Reading a nanobody interface with a DUF3764 protein

The starting design is a nanobody modelled against a DUF3764 domain-containing protein from Chloroflexota. Its CDR1 and CDR2 loops lie against a helical face, while CDR3 runs alongside a strand. Residues are numbered sequentially along each chain, not by an antibody scheme.

Target sequence: MSTIMVINNTVEDYDRWRAIFDSQKDARLEYGIVQKALYQNKAEPNKVIGIFEVEDMARVQAYMKHIEEAGIMDDAGLIDNQATPVNDVS

Starting nanobody: QVQLVESGGGPVEAGGSLRLSCAASGRTFFIFAMAWFRQAPGKEREFLSVLSWFTGSTSIADSVKGRFTMSRDPAKITVYLQMNGLKPEDTAVYYCAARLTYIRGDGTSPSLYADWGQGTQVTVSS

Structure prediction before any mutation:
């Protein structure tokens, strides 16, 4: 069963974050996390909204463990992150 | 929001031990970290320990290192604070706190935590 996740990130520098985010595409796919959309706030370029489809929440937790242990959030300059599971009501 | 309930406080003689528990319920699947703080009368809340939920790793304040340890039971979504060698100056209300979002830092500021328990009183007699 898949879930849609809305991710709100604040980052130190968009270009630095984006390079590392892009480098993690294959890793995300290995954990069943598929990017559906990515938006940058027009007024605040260092605020980013991502839409992801996730295979299951246990695999998301495993991915979070992986990126925490690897120091990827620090390397990407992530300041904060809020994740919200949502229903597709379309 | 998660609900946090501390237990295990009470009176104890100096040199004794207590184990505090903090059980989490509600929207627990997004817990990033859980922490223990304490507050003595007239003082600010003091950081004691933080546990990263996804890795299980812990950090403990220098002031209690060697006497206090933090651990978890992931099946019960519960963290523990084992307190040994208790002293009268350890008398305080002990608080459990949870953080449901990633926020960069070492996790020691109370302002990083959105959800708090009501606290459990620990009183160490001489």

In CDR1, the binder's F29, F30 and F32 meet a largely hydrophobic surface that includes the target's M5, M57, M64 and P85. In CDR2, S52, F54 and T55 face the target's helix from Q61 to E69. In CDR3, Y102 and R104 form backbone hydrogen bonds with the target's N81 and I79.

Nothing here is measured in a laboratory: every structure and every effect is a computed prediction. Each mutant is built from and compared with the working design, the best one so far.

We begin with Y to I at position 102. The tyrosine rests against the target's M73, L78, I79 and D80 and hydrogen-bonds to D74. Computed binding goes down sharply, and the mutation is dropped. The model cannot place this mutant reliably, but a short, branched side chain probably cannot cover the surface that the ring does.

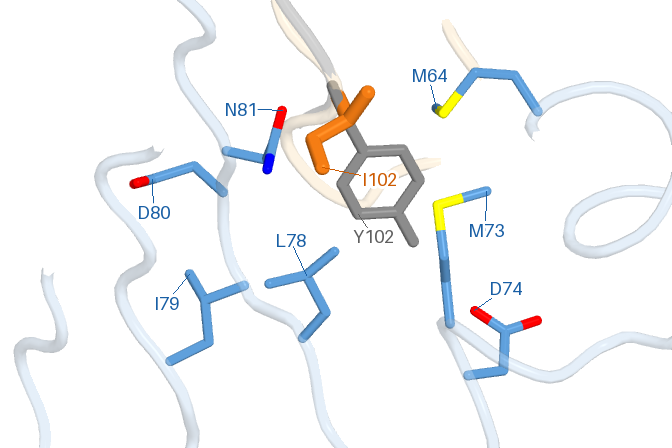
Y to I at 102, overlaid on the earlier pose near the target's M73, D74 and L78 to N81, with the old side chain gray, the new one orange and target residues blue. Here and below, any dashes link polar atoms that lie close in one sampled model; the discussion ignores those that don't recur across predictions.

Next comes F to Y at position 32, where the phenylalanine touches the target's M64. Predicted affinity is about the same, so the starting design stays. The tyrosine still meets M64 and adds a hydrogen bond to the target's N81, while the binder's Y102 loses its bond to D74. Gain and loss may cancel.

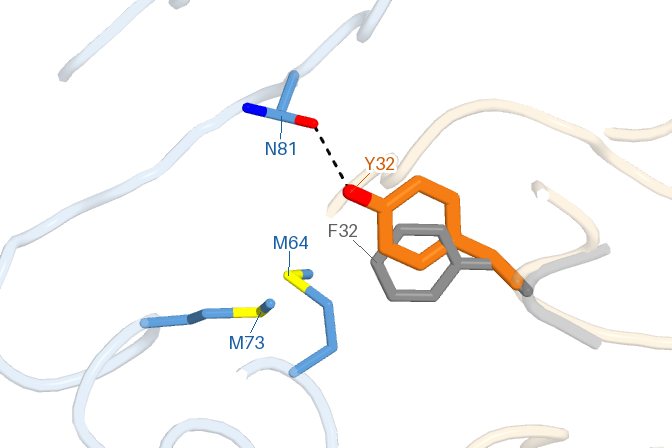
F to Y at 32, with the target's M64, M73 and N81.

Now take F to D at position 29. The ring lies on the target's M57 and P85, and its backbone hydrogen-bonds to Q61. This mutant is predicted to bind better and becomes the working design. Aspartate keeps the backbone bond but gives up the packing. The ring is evidently dispensable, though the contacts do not explain the gain.

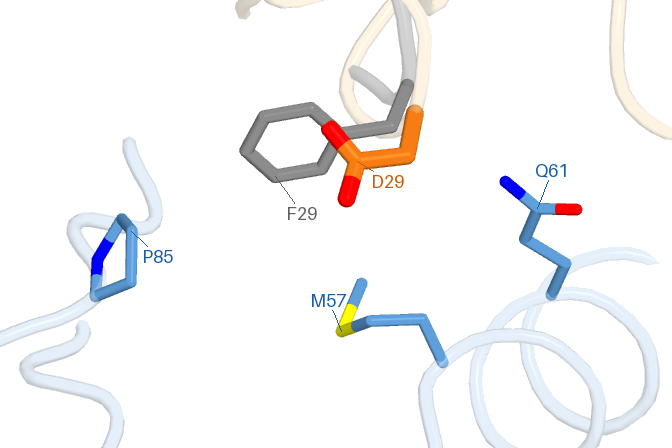
F to D at 29, with the target's M57, Q61 and P85.

The next mutant pairs F to Y at position 32 with Y to W at position 102. Here F32 touches the target's M64 and M73, and Y102 covers M73 and L78 to D80. Computed binding goes up, and both mutations are carried forward. Y32 bonds to the target's N81, and W102 keeps the tyrosine's packing partners and backbone bond. The binder's F30 trades the target's P85 for V60 and M64, while T101 eases away from Q82. Since Y32 alone made little difference earlier, the larger ring at 102 may be what helps, but the two could be acting together.

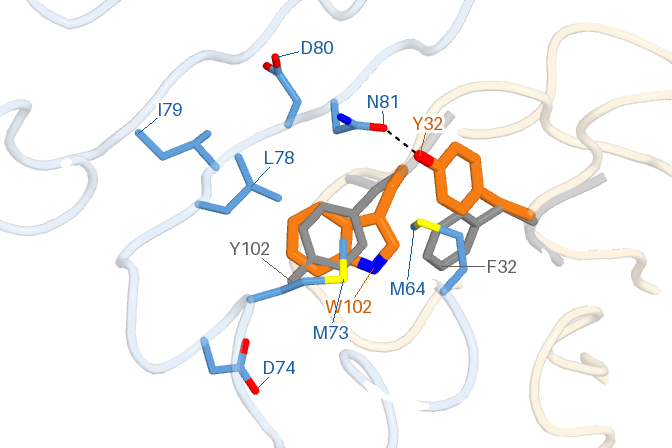
Y to W at 102 and F to Y at 32, with the target's M64, M73, D74 and L78 to N81.

Consider F to Y at position 54 with T to L at position 101. F54 lies across the target's Q61, M64 and K65, whereas T101 only grazes N81 and Q82. The mutant is much less likely to bind, by the model, and is discarded. Y54 keeps the same partners, L101 meets the target's Q82, and the binder's F30 slips from M64 toward P85. These modest shifts do not readily explain so large a loss.

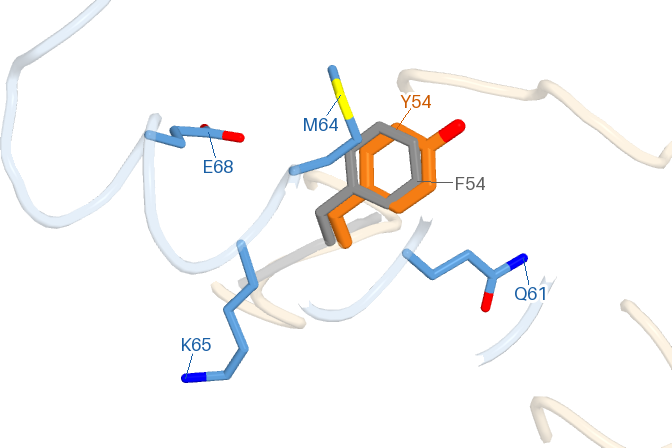
F to Y at 54, with the target's Q61, M64, K65 and E68.

Another mutation is W to R at position 102, replacing the ring that spans the target's M73 and L78 to D80. Predicted affinity is far lower, so tryptophan stays. Arginine forms salt bridges with the target's E68 and D74, hydrogen-bonds to the L78 backbone and still touches M73. However, the packing along L78 to D80 is gone, as is the bond from the binder's S52 to E68. Salt bridges carry a cost in shedding water, and here they apparently cannot replace a broad aromatic surface.

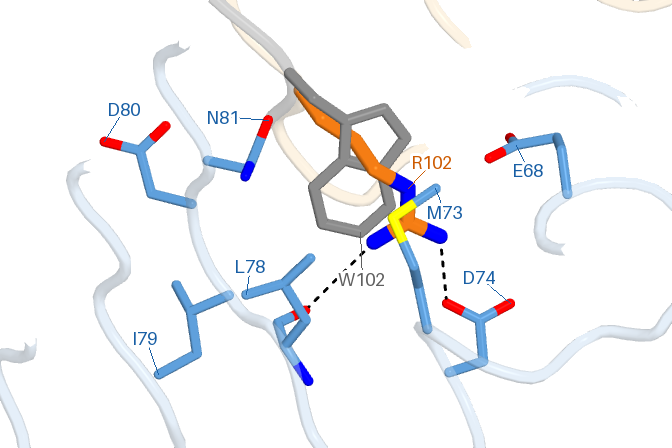
W to R at 102, with the target's E68, M73, D74 and L78 to N81.

We return to CDR1 for Y to N at position 32. The tyrosine touches the target's M64 and bonds to N81. Computed binding goes down steeply, and the working design is unchanged. Asparagine makes no lasting contact, and the binder's F30 leaves the target's V60 and M64 for P85. The side chain is probably too short to reach either of the tyrosine's partners.

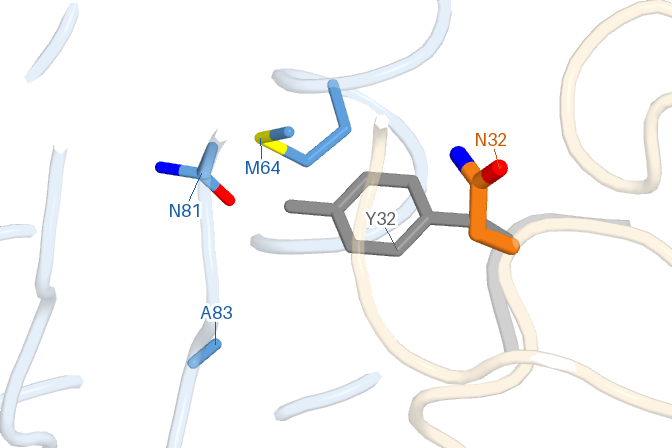
Y to N at 32, with the target's M64, N81 and A83.

Now combine Y to K at position 32 with F to L at position 54. Both rings touch the target's M64, with Y32 also reaching N81 and F54 reaching Q61 and K65. This mutant is predicted to bind far worse and is set aside. No dependable pose emerges. Taking both rings away from M64 is a plausible cause, but we cannot apportion it.

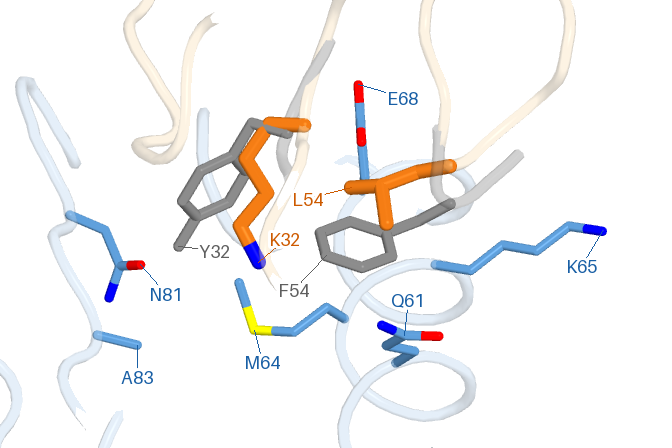
F to L at 54 and Y to K at 32, with the target's Q61, M64, K65, E68, N81 and A83.

Within CDR2, take F to Y at position 54 with T to A at position 55. F54 covers the target's Q61, M64 and K65, and T55 leans on E68 and E69. Predicted affinity is lower, and neither mutation is kept. Y54 adds contact with the target's E68, while A55 loses the threonine's packing and makes only a backbone hydrogen bond there. Either change could be responsible. The drop is milder than when Y54 accompanied L101, which suggests that leucine contributed to that earlier loss.

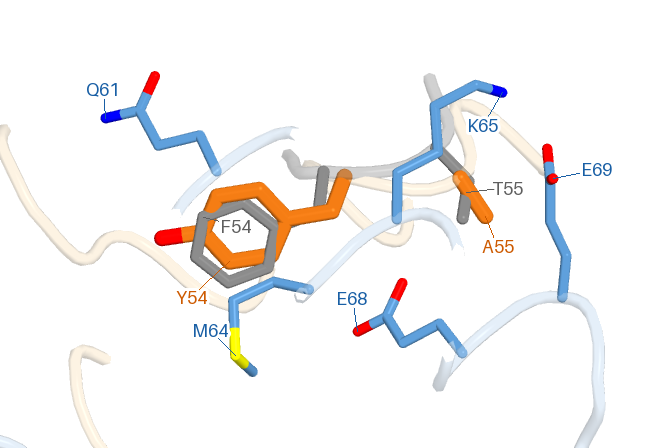
F to Y at 54 and T to A at 55, with the target's Q61, M64, K65, E68 and E69.

The following mutant has Y to F at position 32 and I to Y at position 103. Y32 meets the target's M64 and N81, and I103 merely brushes I79 and D80. By the model, it is far less likely to bind, so it is dropped. F32 keeps M64 but loses the hydrogen bond, Y103 rests on the target's D80, and the binder's R27 reaches P85. F and Y at 32 were comparable earlier, which casts suspicion on the bulk at 103, although the hydroxyl may matter more alongside W102.

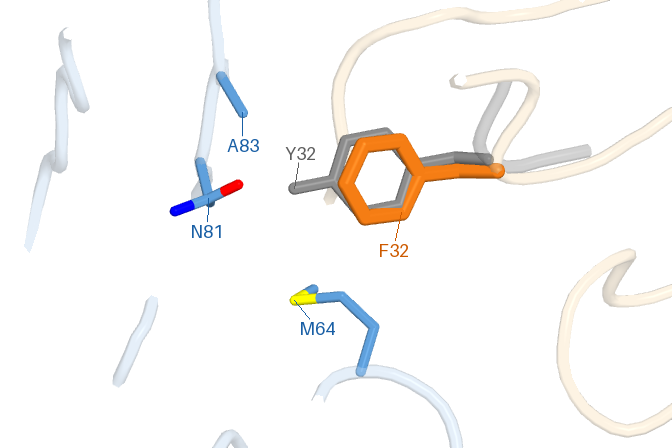
Y to F at 32, with the target's M64, N81 and A83.

Next is R to L at position 104. The arginine lies against the target's E12 and I79 and forms a salt bridge with E12. There is a large fall in computed binding, and arginine is retained. Leucine preserves both the packing and the backbone bond with I79 but loses E12 entirely. This points to the long, charged side chain as an important anchor.

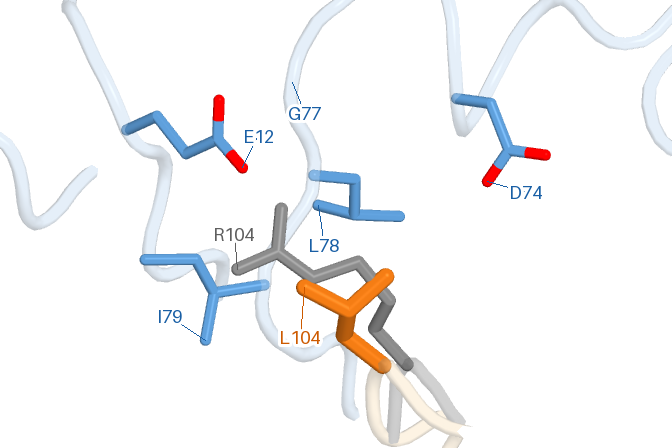
R to L at 104, with the target's E12, D74 and G77 to I79.

Take F to V at position 54 together with T to P at position 101. F54 sits on the target's Q61, M64 and K65, and T101 lightly touches N81 and Q82. The pair is predicted to bind much worse and is not kept. The model finds no convincing arrangement. Valine offers less surface, and proline may distort CDR3 beside its strand pairing; either could do the damage.

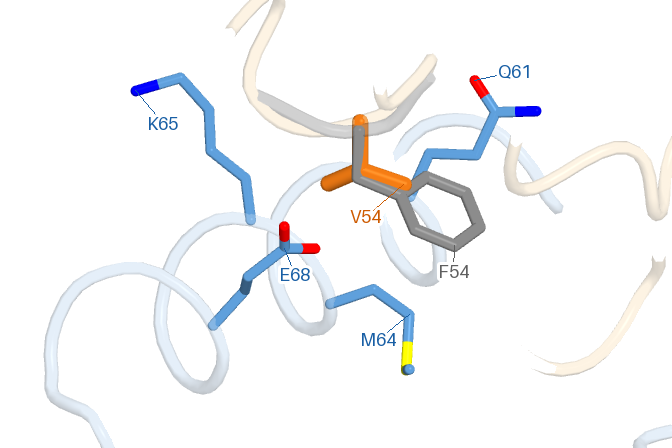
F to V at 54, overlaid on the earlier pose, with the target's Q61, M64, K65 and E68.

Another mutant exchanges two CDR3 residues: W to R at position 102 and R to W at position 104. W102 covers the target's M73 and L78 to D80, and R104 pairs with E12. Predicted affinity is much lower, leaving the working design as it is. The pose is too uncertain to read. Arginine at 102 was already costly alone, and tryptophan cannot form the salt bridge, so placement seems to matter more than composition.

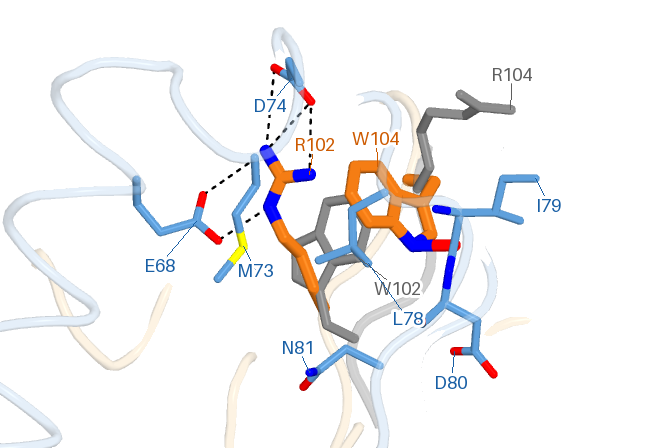
W to R at 102 and R to W at 104, with the target's E68, M73, D74 and L78 to N81.

Now pair F to L at position 54 with R to L at position 104. The old residues meet the target's Q61, M64 and K65, and its E12 and I79, respectively. Computed binding again goes far down, and the mutant is discarded. It has no trustworthy pose. Because L104 alone caused a large loss, we learn little about L54.

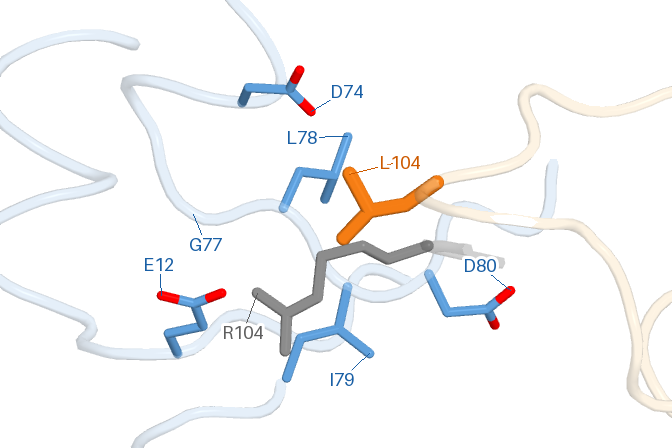
R to L at 104, with the target's E12, D74 and G77 to D80.

Consider F to M at position 54 and T to M at position 55, residues that together touch the target's Q61, M64, K65, E68 and E69. The model rates this mutant much less likely to bind, and it goes no further. M54 loses K65, M55 loses E69, and the binder's F30 loses M5, M64 and A83. Flexible side chains may seat CDR2 less well, with effects that spread to CDR1.

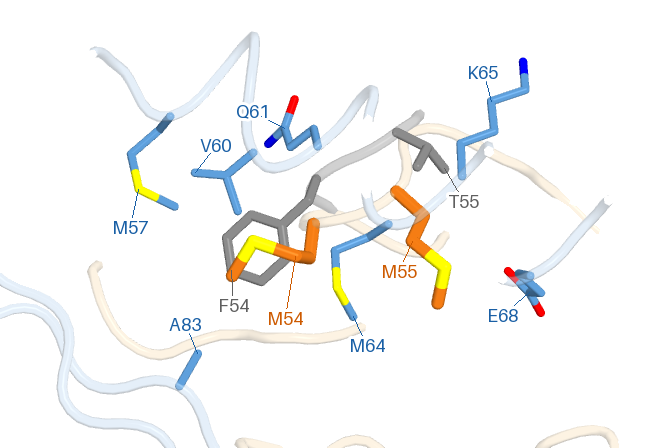
F to M at 54 and T to M at 55, with the old binder overlaid on the new pose, near the target's M57, V60, Q61, M64, K65, E68 and A83.

The next pair is M to F at position 34 and R to Q at position 99. Neither old residue makes sustained contact with the target. Predicted affinity is higher, and both mutations join the working design. The new residues also stay clear of the target, so contacts do not explain the result. One or both may help shape the loops from behind.

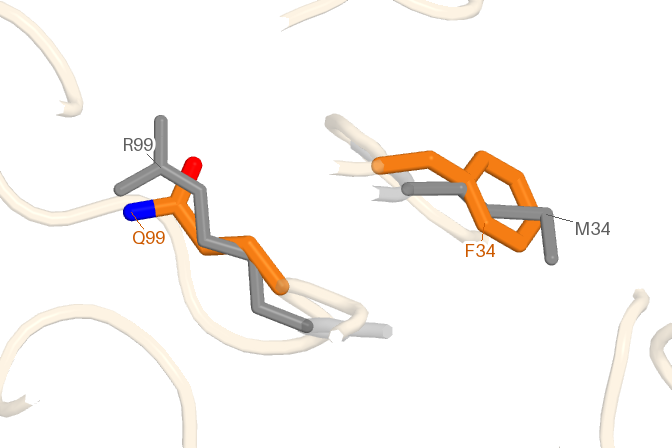
M to F at 34 and R to Q at 99, with no target residue near enough to draw.

Now take F to I at position 54 with T to I at position 55. F54 touches the target's Q61, M64 and K65, and T55 touches K65, E68 and E69. The mutant is predicted to bind far worse, and both mutations are dropped. I54 loses Q61 and I55 loses K65. The binder's S52 no longer bonds to E68, and F30 moves from V60 and M64 to P85. These branched hydrophobic residues seem to fit the helix less well than the original pair.

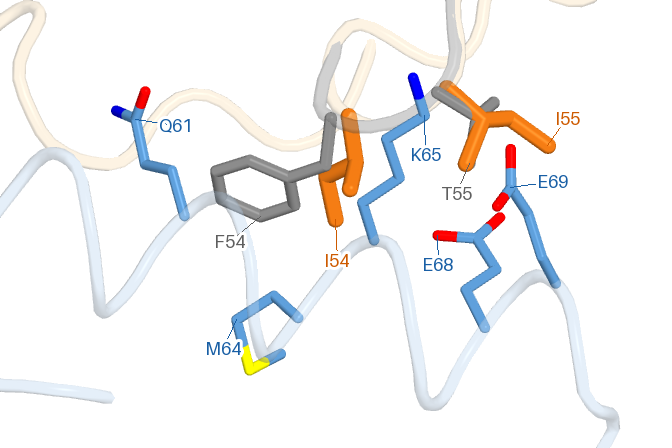
F to I at 54 and T to I at 55, with the target's Q61, M64, K65, E68 and E69.

The best design overall carries F to D at 29, F to Y at 32, M to F at 34, R to Q at 99 and Y to W at 102. It is predicted to bind far better than the starting design, and the model is confident of its interface.

Final nanobody: QVQLVESGGGPVEAGGSLRLSCAASGRTDFIYAFAWFRQAPGKEREFLSVLSWFTGSTSIADSVKGRFTMSRDPAKITVYLQMNGLKPEDTAVYYCAAQLTWIRGDGTSPSLYADWGQGTQVTVSS

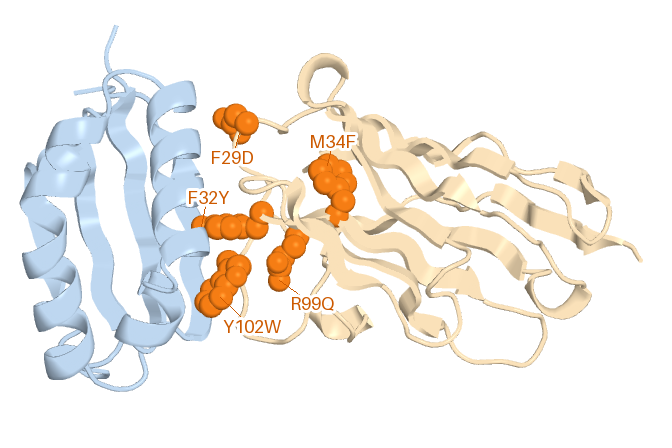
The whole final complex, with the target pale blue, the binder pale orange and side chains that differ from the start as orange spheres.

What does this target want? Along its strand, the predictions favor a large aromatic at binder position 102, tryptophan in the best design, over the target's M73 and L78 to N81. They also favor arginine at 104 to pair with the target's E12, with both binder residues bonding to the strand's backbone. Around the target's M64, they favor an aromatic at 32, where tyrosine also reaches N81. The binder's F30, never mutated, covers the neighboring hydrophobic patch, and position 29 does better with aspartate than with its original ring.

On the helix, the favored arrangement is the binder's F54 across Q61, M64 and K65, with S52 and T55 at E68. Every mutant altering 54 or 55 is predicted to bind worse, though neither position was changed alone. The predictions argue against isoleucine or arginine at 102, a short polar residue at 32 and an uncharged one at 104, and they give no encouragement to changes at 101 or 103. Away from the interface, they favor F34 and Q99 as a pair.